Scientist: The target is a DUF1795 domain-containing protein from an Oscillospiraceae bacterium.

Target sequence: MNNTILLECENFSLSLDFQVFESDISYSSNTILSVSVSSEGFSASTTMDIDIKDIQTFCNELQKTYDSLKGEAKIQEPYGNQQYILFTGDKKGHIFVSGMLNSNGASGFWQELKFENCLDQTFLPQFLRKLTALSSKYTK

Starting minibinder: MSEEELREIFENAVASYDLAAFEEAIKDFSREDLNRLKEIIIERLKELSAEGDDDDRELRRLLYQIKKAVDKVKVLIEAAEKASN

All structures and outcomes here are computed, not measured.

The first mutant changes the binder by Arg31→Lys, Arg61→Ala and Tyr64→Ala. Arg31 rests against target Ser23 and Asp24, Arg61 grazes Trp110, and Tyr64 hydrogen-bonds to Glu77 amid Tyr79, Asn104 and Trp110. Is it a weaker or stronger partner?

Colleague: Weaker, the predictions suggest, so the starting design remains our reference. Lys31 hydrogen-bonds to target Ser23, but Ala64 loses contact and the binder shifts. Removing the aromatic ring may be the main cost.

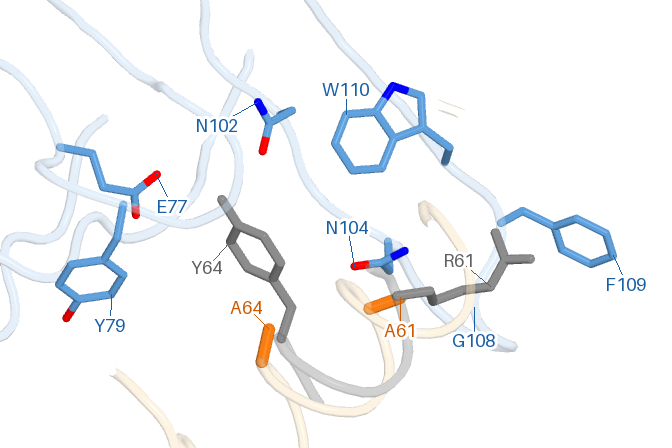
Tyr64→Ala and Arg61→Ala near target Glu77, Tyr79 and Trp110, with old side chains gray, new ones orange and target residues blue. Here and below, any dashes link polar atoms that lie close in one sampled model; the discussion ignores those that don't recur across predictions.

Scientist: Next, Arg61→Asn and Lys74→Leu. Arg61 skims target Gly105, while Lys74 touches Phe21 and salt-bridges to Asp24. True or false: this mutant binds less tightly.

Colleague: False; it is predicted to bind more tightly and becomes the reference. Asn61 settles against target Gly105, and Leu74 retains Phe21. A nonpolar neighbor for that ring may outweigh the lost salt bridge.

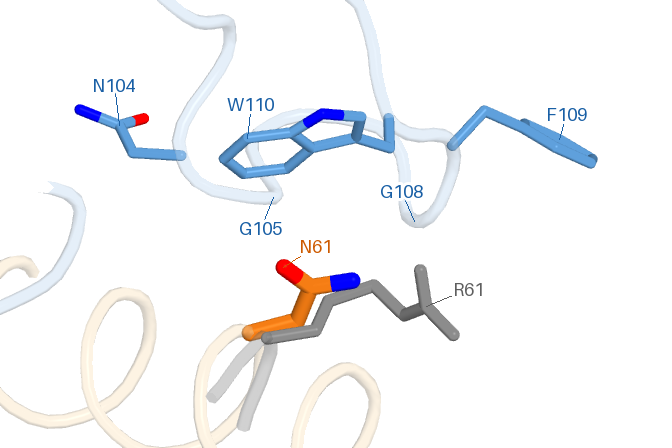
Arg61→Asn beside target Asn104, Gly105 and Trp110.

Scientist: With Glu39→Ser and Lys82→Tyr, where Glu39 leans on target Tyr27 and Lys82 brushes Glu22, does the binder hold on more tightly?

Colleague: Seemingly not; its predicted grip loosens greatly. Ser39 hardly reaches target Tyr27, and Tyr82 finds no lasting partner. Serine may be too short to cover the ring.

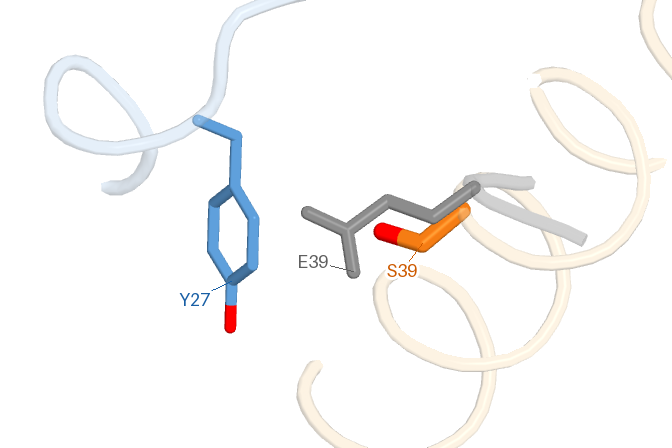
Glu39→Ser beside target Tyr27.

Scientist: Lys46 lies against target Tyr79, Leu74 against Phe21, and Glu81 grazes Ser23. Would Lys46→Gln, Leu74→Ile and Glu81→Leu compromise the hold?

Colleague: Yes, severely, by prediction. Gln46 and Ile74 keep their partners, Leu81 has none, and binder Arg31 loses a hydrogen bond to the target's Ser23 backbone. These modest changes hardly explain the drop.

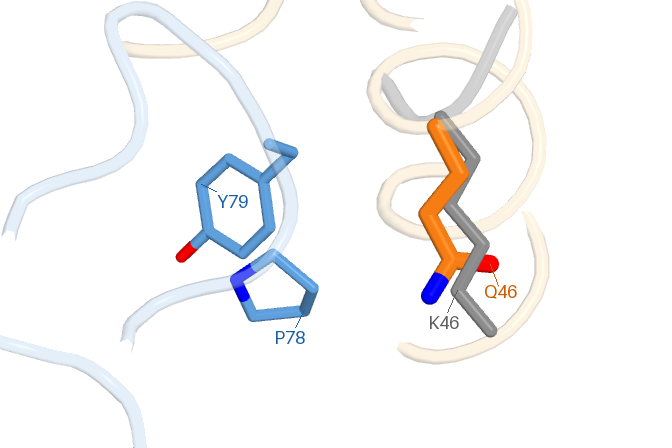
Lys46→Gln beside target Pro78 and Tyr79.

Scientist: Ser49 and Gln65 hydrogen-bond to the target backbone at Gly80 and Gly105, respectively. Which way do Ser49→Lys and Gln65→Arg shift affinity?

Colleague: Downward; predicted affinity drops. Both bonds vanish, Lys49 loses contact, and Arg65 only skims the target's Ala106 loop. Lysine may be too long for serine's close approach.

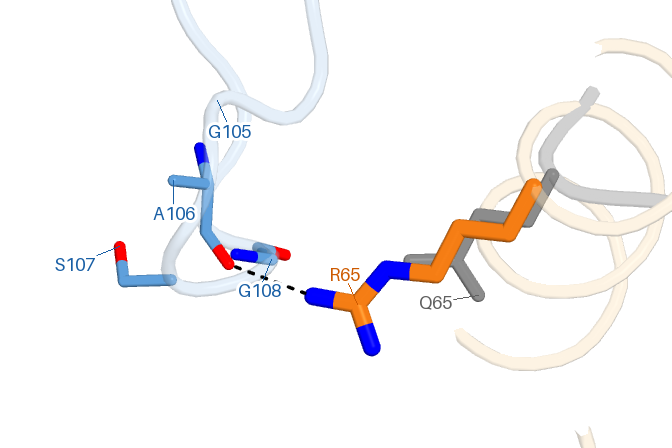
Gln65→Arg near target Gly105, Ala106 and Gly108.

Scientist: Now Leu74→Tyr and Glu78→Asp. Both existing residues touch target Phe21, and Glu78 hydrogen-bonds to the Glu22 backbone. Does binding get worse or better?

Colleague: Much worse, the predictions say. Tyr74 adds a hydrogen bond to target Asp24, but Asp78 loses the backbone bond, and binder Arg31 and Asn35 give up contacts with Ser23 and Asp24. The larger ring may disturb that loop.

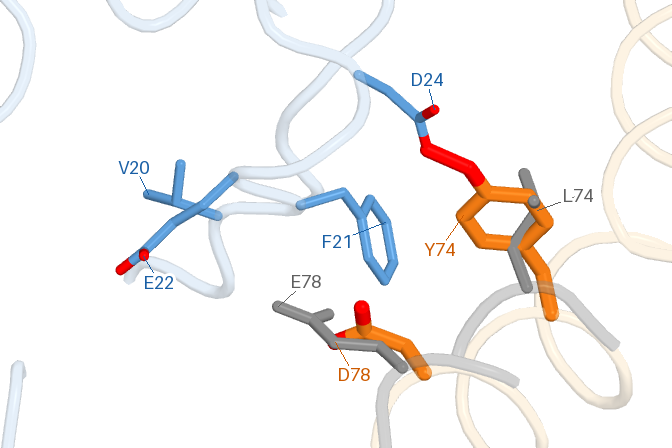
Glu78→Asp and Leu74→Tyr near target Phe21, Glu22 and Asp24.

Scientist: Take Ile42→His, Asp71→Asn and Glu78→Tyr. Ile42 touches target Tyr79, Asp71 touches Ile32 close to Asp49, and Glu78 meets Phe21 and Glu22. A weaker or stronger partner?

Colleague: Stronger, it appears from the modelling, and this becomes the reference. His42 spans target Asp49 and Tyr79. Asn71 hydrogen-bonds to Asp49, plausibly replacing repulsion between like charges. Tyr78 lies against Phe21 and Ser23, hydrogen-bonding to Asp24 and the loop backbone.

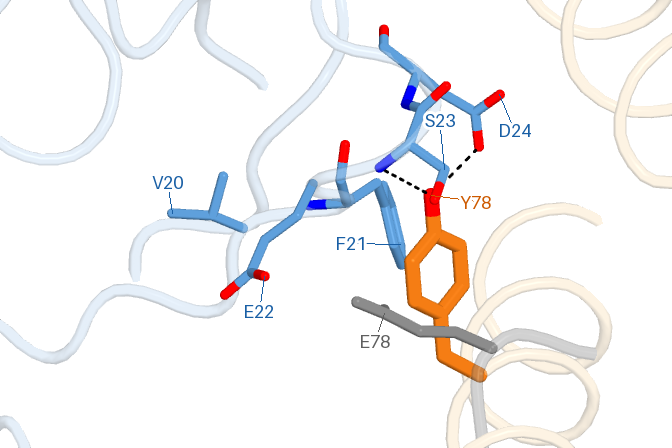
Glu78→Tyr beside target Phe21, Ser23 and Asp24.

Scientist: Then Glu39→His and Asn71→Glu, replacing the partners of target Tyr27 and of Ile32 and Asp49. True or false: binding is less tight.

Colleague: True, far less tight in prediction. No reliable bound arrangement emerges, so contacts are unknown. Restoring an acid near target Asp49 could bring back repulsion, though His39 may contribute.

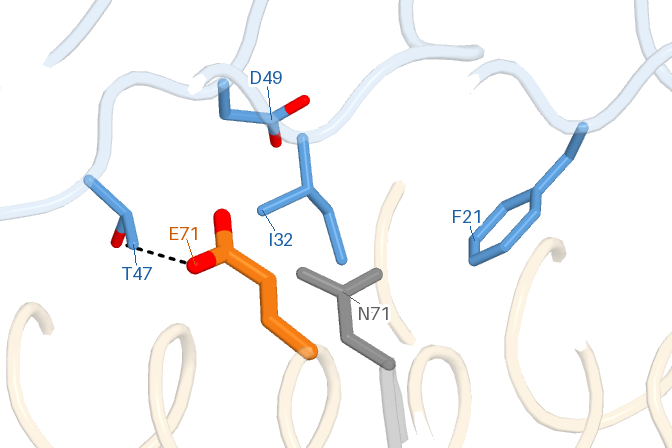
Asn71→Glu near target Ile32 and Asp49.

Scientist: In the reference, Arg57 grazes target Gly108, Tyr64 now only brushes Asn104 and nearby residues, and Leu74 meets Phe21. Do Arg57→Gln, Tyr64→Ser and Leu74→Trp tighten the grip?

Colleague: Seemingly not; the computed grip loosens. Gln57 reaches target Trp110, Ser64 hydrogen-bonds to Asn104, and Trp74 spreads across Phe21, Asn30 and Ile32, bonding to Asp24. Binder Arg31 loses its backbone bond, but the contacts offer no clear explanation.

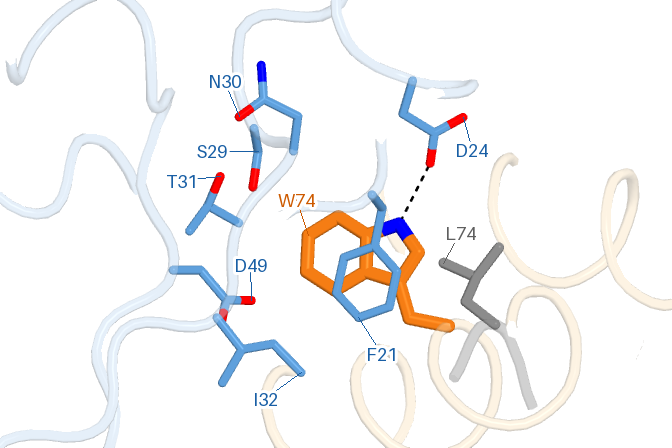
Leu74→Trp among target Phe21, Asp24, Asn30 and Ile32.

Scientist: Arg60 skims target Trp110, and Tyr78 has its hydrogen bonds along the Phe21 loop. Would Arg60→Ser and Tyr78→Lys compromise the hold?

Colleague: Unlikely; the predicted hold stays about the same, and the reference stands. Ser60 grazes target Asn104, while Lys78 keeps only Phe21. Tyrosine's bonds thus seem dispensable, or perhaps a positive charge near this acidic loop compensates.

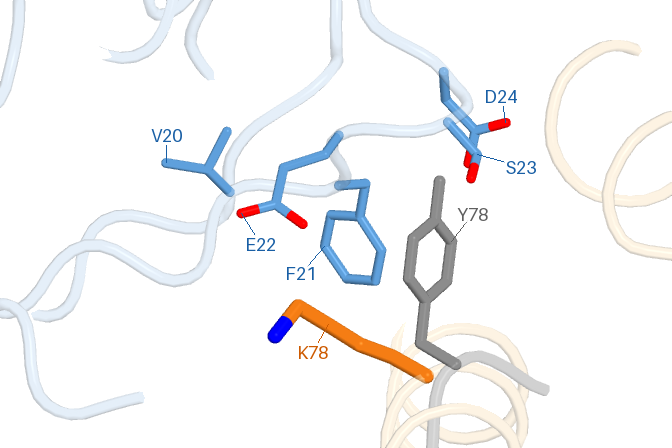
Tyr78→Lys near target Phe21, Glu22 and Asp24.

Scientist: His42 touches target Asp49 and Tyr79, and Lys46 also touches Tyr79. Where do His42→Val and Lys46→Met send affinity?

Colleague: Neither direction; predicted affinity is about unchanged, so neither is kept. Both new residues contact target Tyr79, as binder Leu45 and Tyr64 now do. Nonpolar packing apparently serves that ring comparably well.

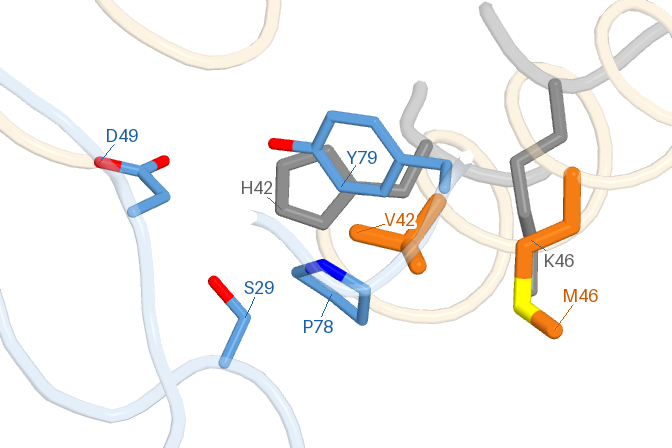
His42→Val and Lys46→Met near target Asp49 and Tyr79.

Scientist: Consider Leu45→Met with Gln65→Arg. Leu45 brushes target Tyr79 and Gly80, and Gln65 now only grazes Gly105. Worse or better binding?

Colleague: Better, by prediction, making this the reference. Met45 remains peripheral, Arg65 rests on target Asn104, and binder Lys38 gains a hydrogen bond to Ser29. Arg65 fared worse alongside Lys49 in an earlier background, so its value may depend on context.

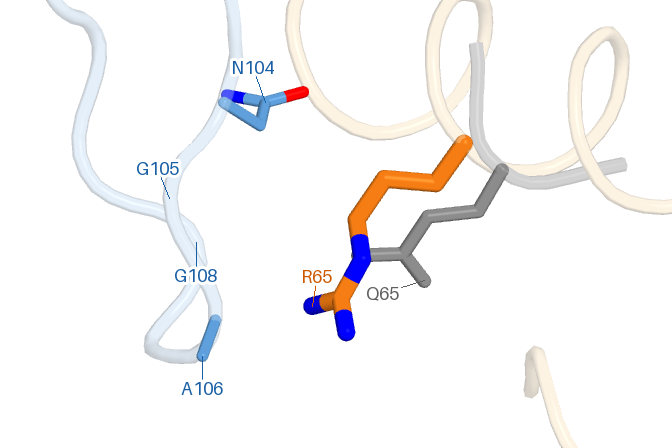
Gln65→Arg beside target Asn104 and Gly105.

Scientist: What about Arg31→Pro, Lys46→Arg and Leu74→Asp? Arg31 bonds to target Ser23 and Asp24, Lys46 touches Tyr79, and Leu74 touches Phe21. Weaker or stronger?

Colleague: Far weaker, it appears, with no dependable complex predicted. Proline removes a salt bridge and could distort the helix, while aspartate would likely be unwelcome beside target Phe21 and Asp24.

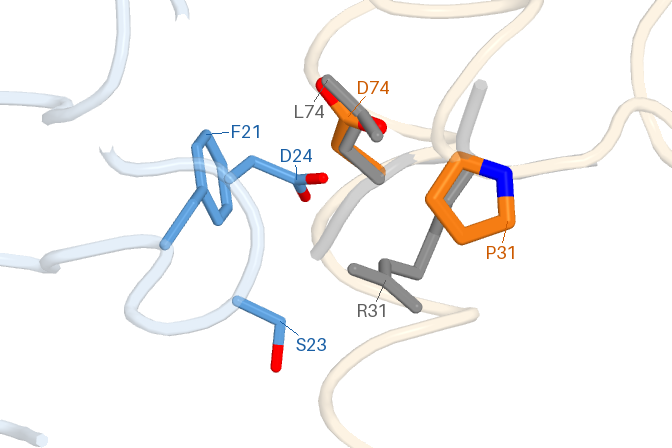
Leu74→Asp and Arg31→Pro laid onto the reference's pose, near target Phe21, Ser23 and Asp24.

Scientist: Next come Glu39→Phe and Arg65→Lys, at the contacts with target Tyr27 and Asn104. True or false: this mutant binds less tightly.

Colleague: True; predicted binding falls sharply. Lys65 still touches target Asn104, but Phe39 fails to engage Tyr27, and binder Arg31 and Lys38 lose hydrogen bonds. Glutamate's flexible reach may matter more than bulk.

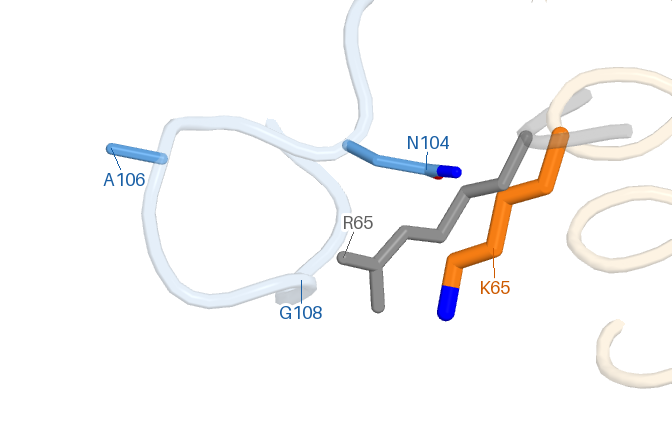
Arg65→Lys beside target Asn104 and Ala106.

Scientist: His42 now hydrogen-bonds to target Asp49, Asn61 to Asn104 and Gly108, and Tyr78 to Ser23 and Asp24. Do His42→Lys, Asn61→Arg and Tyr78→Glu give a tighter hold?

Colleague: Seemingly not; the modelled grip is much looser. Lys42 bonds to target Ser28 instead, Arg61 lies on Trp110, and Glu78 retains only Phe21. Losing the old hydrogen bonds together, while returning an acid to an acidic loop, probably hurts.

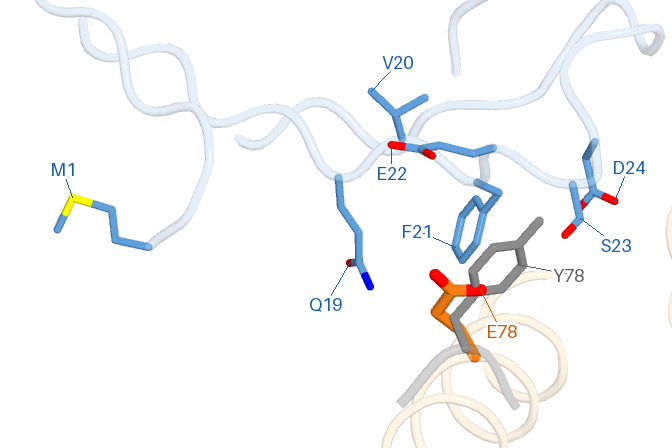
Tyr78→Glu near target Phe21, Ser23 and Asp24.

Scientist: Tyr17 has no lasting target contact, and Ser49 hydrogen-bonds to the target's Gly80 backbone. Would Tyr17→Glu and Ser49→Gln compromise the hold?

Colleague: Yes, the predictions suggest so. Glu17 stays out of contact, and Gln49 touches target Gly80 without the bond. Binder Lys38 and His42 also lose hydrogen bonds. As with lysine, a longer side chain may fit poorly.

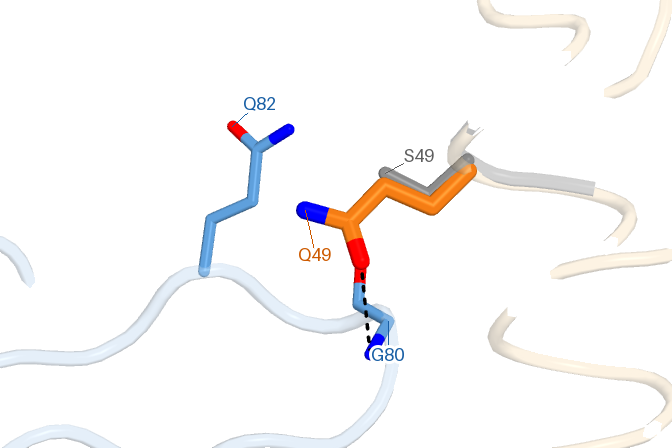
Ser49→Gln beside target Gly80 and Gln82.

Scientist: Which design is best overall?

Colleague: The one carrying Ile42→His, Leu45→Met, Arg61→Asn, Gln65→Arg, Asp71→Asn, Lys74→Leu and Glu78→Tyr. It is predicted to bind far better than the start, with a confidently modelled interface.

Final sequence: MSEEELREIFENAVASYDLAAFEEAIKDFSREDLNRLKEIIHERMKELSAEGDDDDRELRNLLYRIKKAVNKVLVLIYAAEKASN

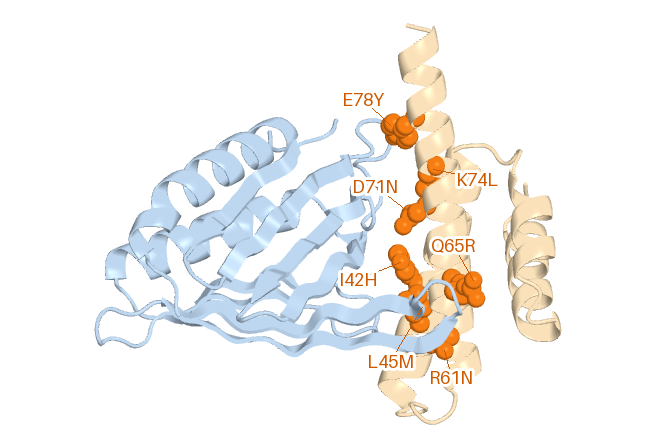
The final complex, with the target pale blue, the binder pale orange and side chains differing from the start as orange spheres.

Scientist: What does this target want from a binder?

Colleague: Substitutions came in groups, so individual credit is uncertain. Around target Phe21, the predictions favor binder Leu74 and Val75, with tyrosine or perhaps lysine at 78. Along the target's loop from Ser23 to Ser29, they favor keeping Arg31, Asn35 and Lys38 for hydrogen bonds, and Glu39 against Tyr27.

Target Asp49 suits a positive Lys67 and a neutral Asn71. Target Tyr79 accepts histidine and lysine at binder positions 42 and 46, or valine and methionine, while neighboring Gly80 suits small, hydrogen-bonding Ser49. Binder Asn61, Tyr64 and Arg65 supply polar and aromatic contacts around target Asn104.

The predictions argue against acids at binder positions 71, 74 and 78, proline at 31, longer residues at 49, small ones at 64, and large rings at 74, even when those add contacts.